The target is a CC-NBS-LRR protein from the rose family, Rosaceae, and the sequence used here may be just one domain of it. The site lies across a row of strands and their neighboring loops, mixing hydrophobic, aromatic and charged side chains.

Target sequence: MHTLLPSLEYLHIDSCPELESFPEGGLPPALKLLDFGCNKKLYASSKQWGLERLNSLVALSIIFEECEDIVDSFPEEGLLPTTLAHLHLSNHLNLTMLDGKELLHLKSLKCLIISNCPKLKCFPEGLPTALSRLEIAKCPLLEQRCEREKGEDWPKISHIPAIYICD

The binder is a nanobody, starting from: QVQLVETGGGLVQAGGSLRLSCATSGFVFVINIEGWYRQAPGKERELVASINILDTTKYADSVKGRFTISRDNAKNTISLEMNSLKPDDTAVYYCNITQYGYKRRTNWGQGTQVTVSS

Both chains are numbered sequentially, without an antibody scheme, and all mutations are in the binder. However plausible, the structures and binding effects here are computed, not measured.

## Trial 1: CDR1 and CDR2

The starting design is our first working design. It has no reliable pose, so its residues have no assignable partners. Does F27Y + I53W + L54H leave it with less predicted affinity? Yes, it retains less. The variant cannot be placed reliably either, so no contacts explain why.

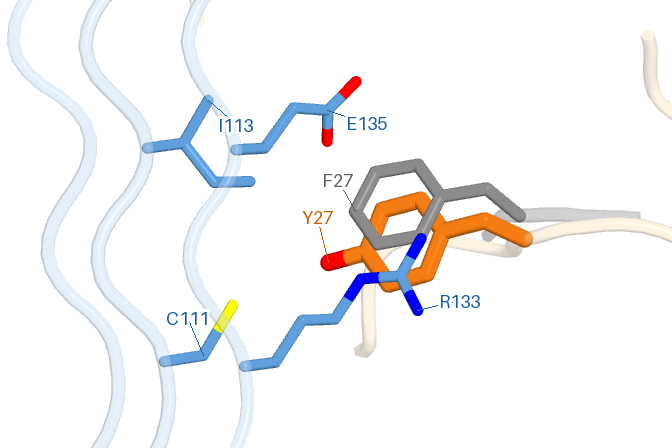
F27Y near target C111, I113, R133 and E135, with the old binder laid onto the new pose; close-ups show old side chains gray, new ones orange and target residues blue. Here and below, any dashes link polar atoms that lie close in one sampled model; a bond that most other predictions lack is treated as absent in the text.

## Trial 2: positions 33 and 102

Binder I33 and Y102 likewise have no known partners. With I33T + Y102R, does the binder become less sticky in the model? No, far stickier, and this becomes the working design. Binder R102 forms a salt bridge with target E65, while T33 makes no steady contact. The charge pair plausibly anchors the pose, though neither mutation is tried alone.

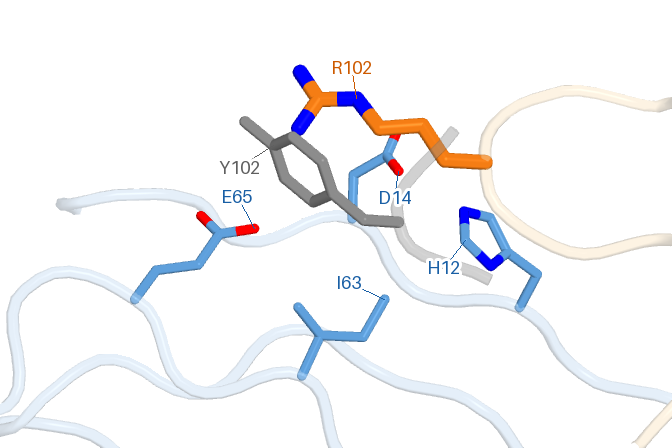
Y102R near target H12, D14, I63 and E65.

## Trial 3: tyrosines

Binder I53 packs against target L33 and H86, and binder R102 pairs with target E65. Does I53Y + R102Y weaken the predicted interaction? Yes, greatly, and no dependable pose remains. Lost charge at 102, crowding at 53, or both could be responsible.

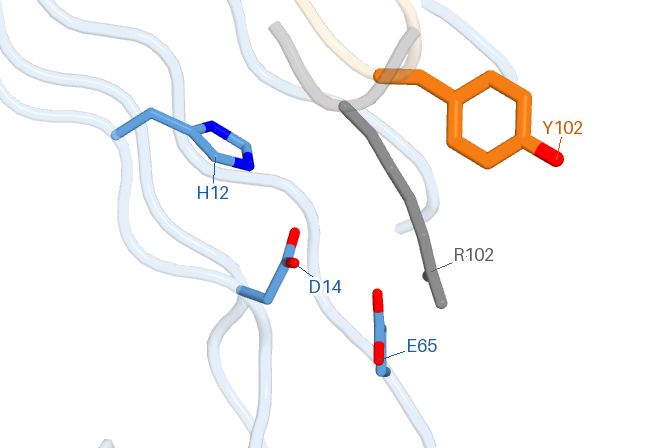
R102Y near target H12, D14 and E65, with the variant laid onto the earlier pose.

## Trial 4: isomers

Binder I31 touches target Y10 and L33, while binder L54 rests on target K32, L33 and V58. Does I31L + L54I reduce the computed affinity? Yes, sharply, and the pose becomes uncertain. These swaps preserve size and hydrophobicity while moving a branch point, suggesting that shape matters at one or both positions.

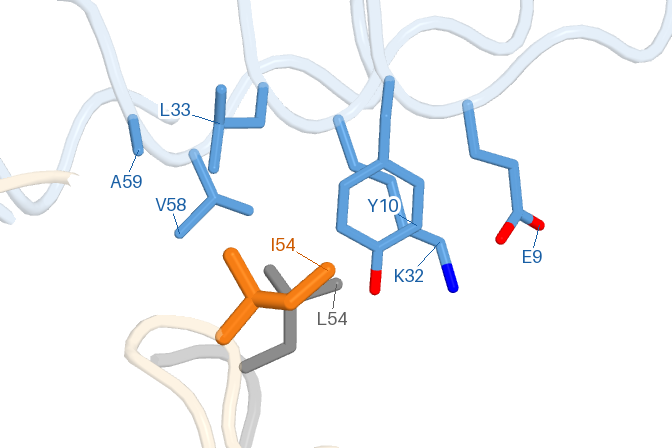
L54I near target Y10, K32, L33 and V58.

## Trial 5: positions 30 and 54

Binder V30 sits against target H86, H88 and I113, and binder L54 against target K32, L33 and V58. Does V30L + L54R retain less predicted affinity than the working design? Yes, much less, with no trustworthy pose. Leucine may overfill valine's place, and arginine would bring positive charge beside target K32.

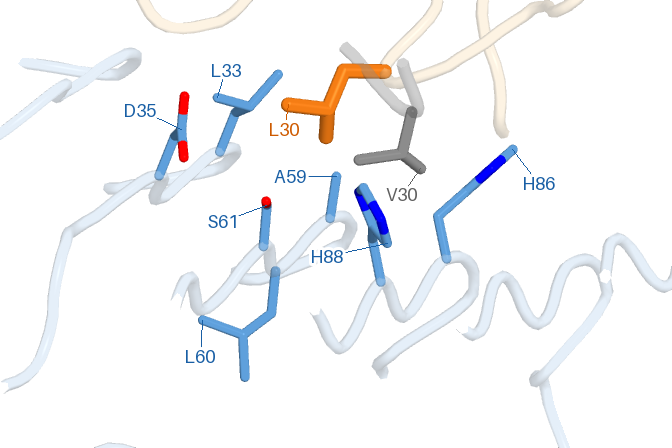
V30L near target S61, H86 and H88.

## Trial 6: lysines

Binder F29 lies on target D35, S61 and H88, and binder R102 bridges to target E65. Is F29K + R102K expected to make the binder less sticky? Yes, far less. Binder K102 keeps the bridge, but K29 touches only target H88, and binder I31 and G101 lose hold of target Y10. Keeping the charge pair apparently cannot make up for looser contacts elsewhere.

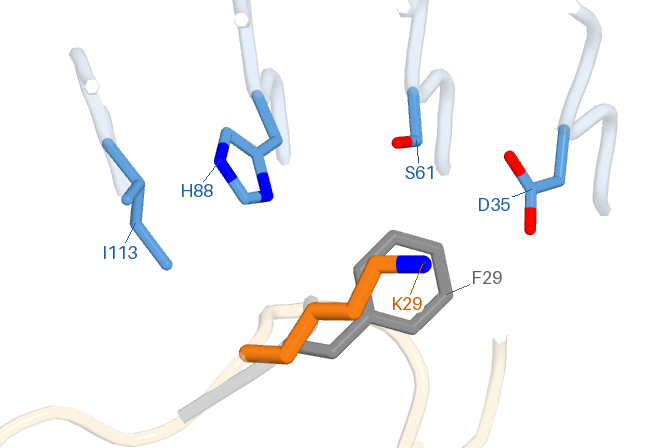
F29K near target D35, S61 and H88.

## Trial 7: positions 31 and 53

Binder I31 and I53 share target L33, and reach target Y10 and H86 respectively. Does I31W + I53L weaken the modelled interaction? Yes, severely, leaving the placement unresolved. Tryptophan may be too bulky here, and leucine lacks isoleucine's branch next to the backbone.

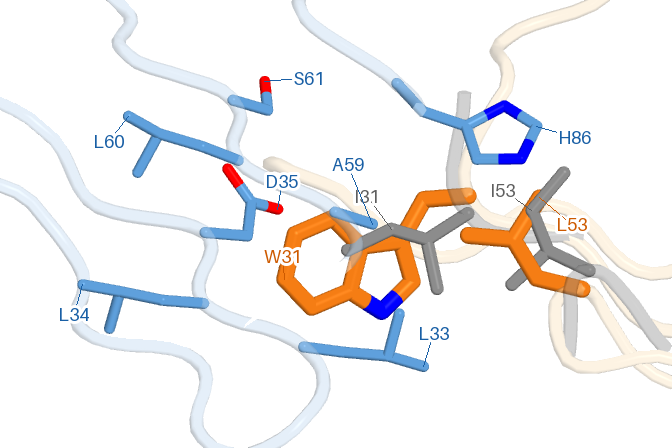
I31W + I53L near target L33, D35, A59 and H86.

## Trial 8: positions 54 and 102

Binder L54 covers target K32, L33 and V58, while binder R102 meets target E65. Does L54K + R102L lower the predicted affinity? Yes, by a wide margin, and no convincing pose emerges. Charge moves from beside an acid to a largely hydrophobic patch, probably a mismatch at both ends.

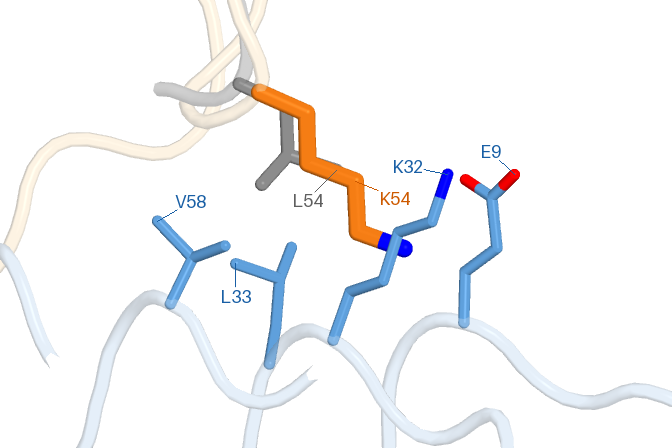
L54K near target E9, K32, L33 and V58, with the variant laid onto the earlier pose.

## Trial 9: neighbors in CDR1

Binder V30 contacts target H86, H88 and I113, and binder I31 contacts target Y10 and L33. Does V30P + I31V retain less computed affinity? Yes, far less, and its pose is unreliable. Proline may distort the loop, while valine offers less surface for packing.

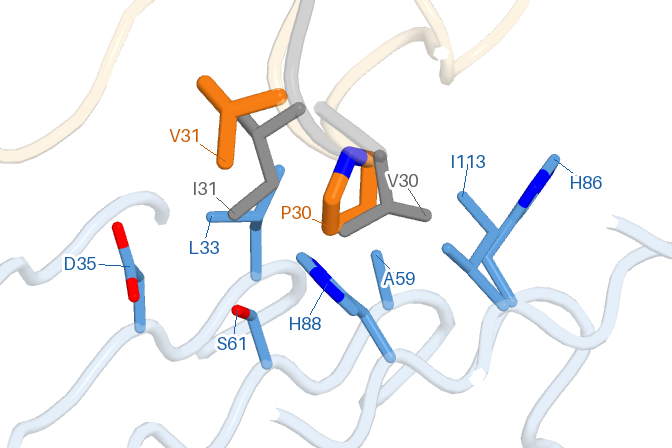
V30P + I31V near target L33, H86, H88 and I113.

## Trial 10: CDR1 and CDR3

Binder F29 touches target D35, S61 and H88, whereas binder T98 and T106 have no steady partners. With F29H + T98I + T106E, is the binder predicted to be less sticky? Yes, it is. Binder H29 hydrogen-bonds to target S61 and still touches H88, and binder G101 shifts its backbone hydrogen bond from target Y10 to D35. That shift may be costly, but the contacts single out no mutation.

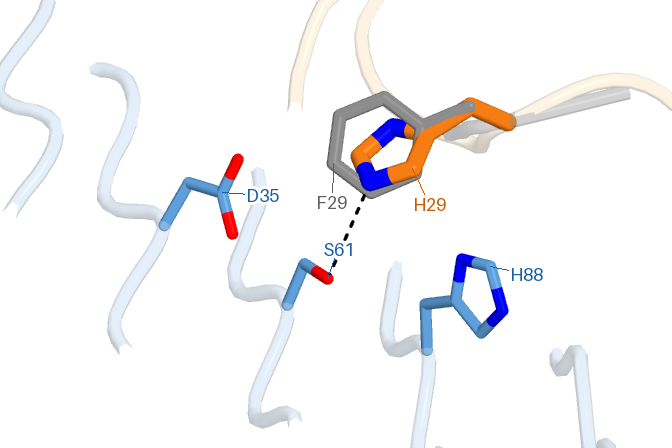
F29H near target D35, S61 and H88.

## Trial 11: positions 28, 29 and 52

Binder V28 makes a backbone hydrogen bond to target E135, binder F29 rests on target D35, S61 and H88, and binder N52 has no steady partner. Does V28E + F29H + N52T weaken the predicted interaction? No, it tightens, giving a new working design.

Binder H29 hydrogen-bonds to target D35 and S61, and binder E28 makes a backbone hydrogen bond to target H88. Binder T52, F27 and I31 gain packing on target L5, R133 and A59 respectively, and binder S50 bonds to target T3. Histidine plausibly suits its polar neighbors while keeping a flat ring, but trial 10 shows that it guarantees no gain.

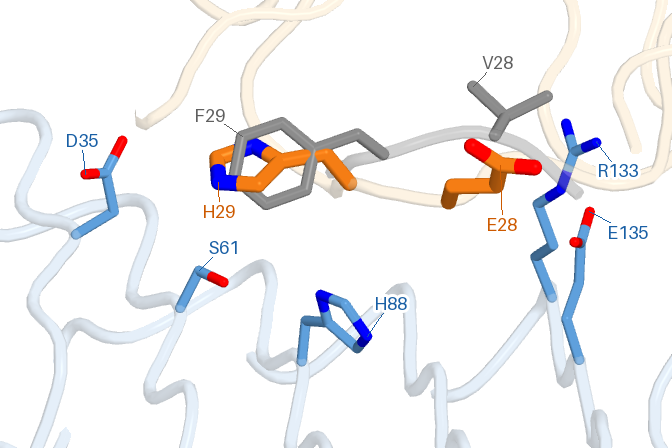
F29H + V28E near target D35, S61, H88 and E135.

## Trial 12: positions 28 and 53

Binder E28 makes its backbone bond to target H88, and binder I53 packs against target L33 and H86. Does E28Q + I53F reduce the expected affinity? Yes, steeply, and the pose is no longer dependable. A ring at 53 again accompanies a loss, suggesting limited room, though removing the charge at 28 may contribute.

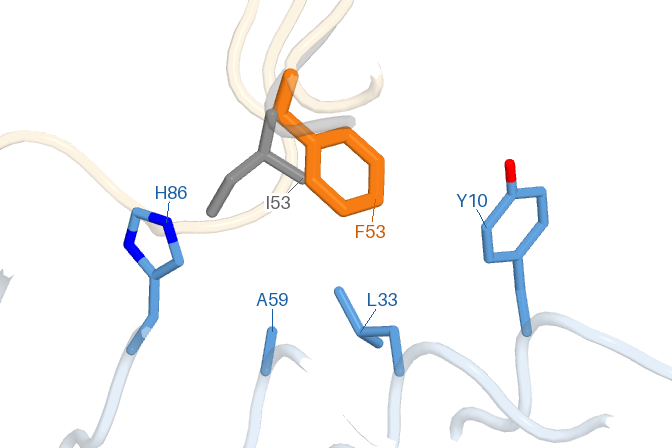
I53F near target Y10, L33, A59 and H86.

## Trial 13: across the CDRs

Binder F27 lies against target R133, with a backbone bond to target E135. Binder L54 covers target K32, L33 and V58, and binder R104 just grazes target L4. Does F27I + L54R + R104K retain less predicted affinity? Yes, much less, without a credible pose. Losing the ring beside target R133 may hurt, as may the charge at 54.

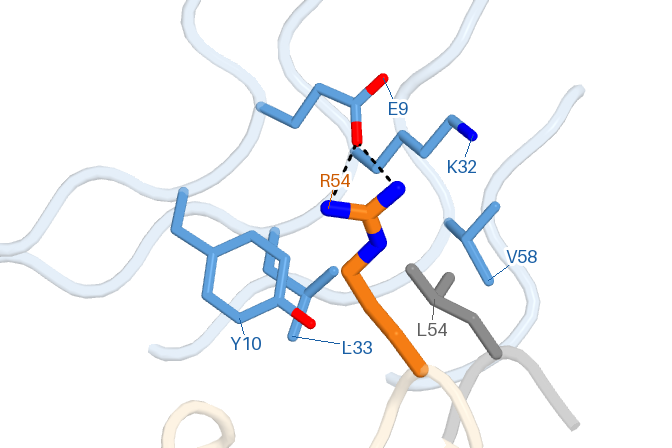
L54R near target E9, K32, L33 and V58.

## Trial 14: positions 29, 31 and 53

Binder H29 bonds to target D35 and S61, binder I31 touches target Y10, L33 and A59, and binder I53 touches target L33 and H86. Does H29M + I31L + I53M make the modelled binder less sticky? Yes, far less, and its placement is uncertain. Methionine cannot reproduce histidine's hydrogen bonds, and both isoleucines give way to more flexible shapes.

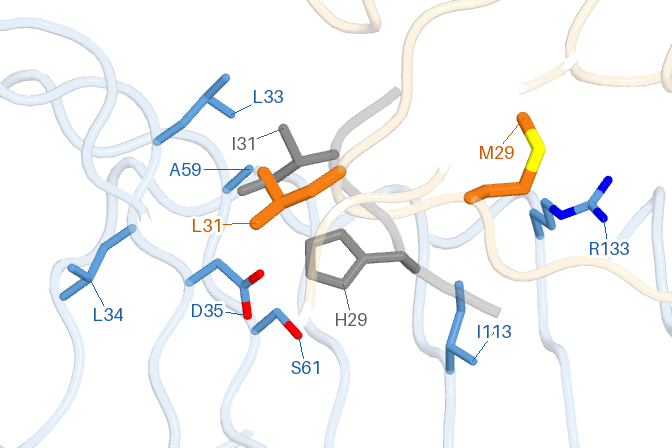
I31L + H29M near target L33, D35, A59 and S61.

## Trial 15: positions 53 and 98

Binder I53 rests on target L33 and H86, while binder T98 makes no steady contact. Does I53V + T98I weaken the computed interaction? No, it tightens, and this becomes the working design. Binder V53 keeps the same partners and I98 finds none, while binder I31 loses target A59 and binder S50 loses target T3. Valine may fit more comfortably while keeping the branch near the backbone, but the contacts do not explain the gain.

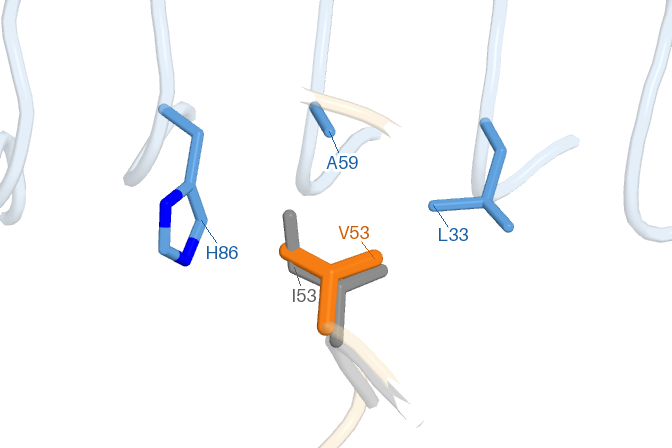
I53V near target L33, A59 and H86.

## Trial 16: positions 30 and 101

Binder V30 packs against target H86, H88 and I113, and binder G101 makes a backbone hydrogen bond to target Y10. Does V30S + G101L reduce the predicted affinity? Yes, greatly, with no reliable pose left. Serine gives up hydrophobic surface, and leucine may obstruct a close approach that glycine allows.

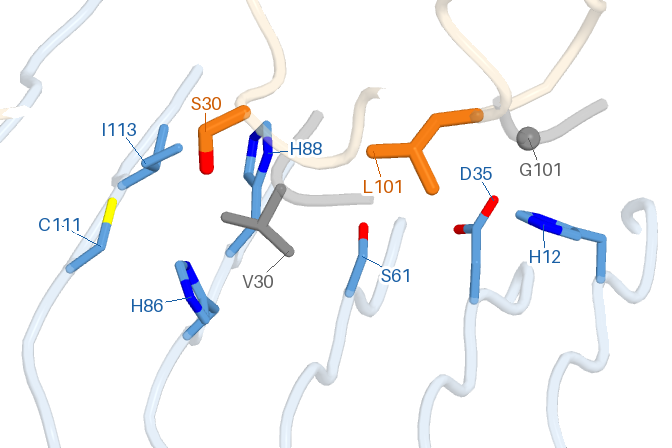
V30S + G101L near target H12, D35, H86, H88 and I113.

## The resulting design

The best design comes from trial 15 and carries V28E + F29H + I33T + N52T + I53V + T98I + Y102R. It is predicted to bind far better than the start, with moderate confidence in its interface.

Its sequence is: QVQLVETGGGLVQAGGSLRLSCATSGFEHVINTEGWYRQAPGKERELVASITVLDTTKYADSVKGRFTISRDNAKNTISLEMNSLKPDDTAVYYCNIIQYGRKRRTNWGQGTQVTVSS

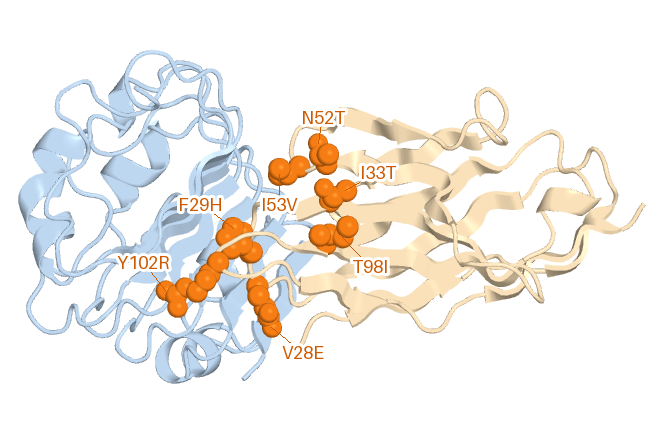
The final complex, with the target pale blue, the binder pale orange and side chains that differ from the start as orange spheres.

So what does this target want? Because mutations always come in groups, each preference is an inference. The predictions favor a positive side chain at binder 102, where arginine ends up bridging target D14 and E65, and glycine at 101, its backbone bonded to target Y10. At 29 they favor a ring, with histidine able to hydrogen-bond to target D35.

They also favor closely fitted hydrophobic residues: binder V30 against target H86, H88 and I113, and binder I31, V53 and L54 around target L33. At the edge, binder F27 and framework residues T24 and N76 engage target R133, while the binder backbone at 26 and 27 bonds to target E135.

The predictions discourage aromatic bulk at 31 or 53, positive charge at 54, uncharged residues at 102, and reshaping 30 or 31, even with seemingly conservative swaps.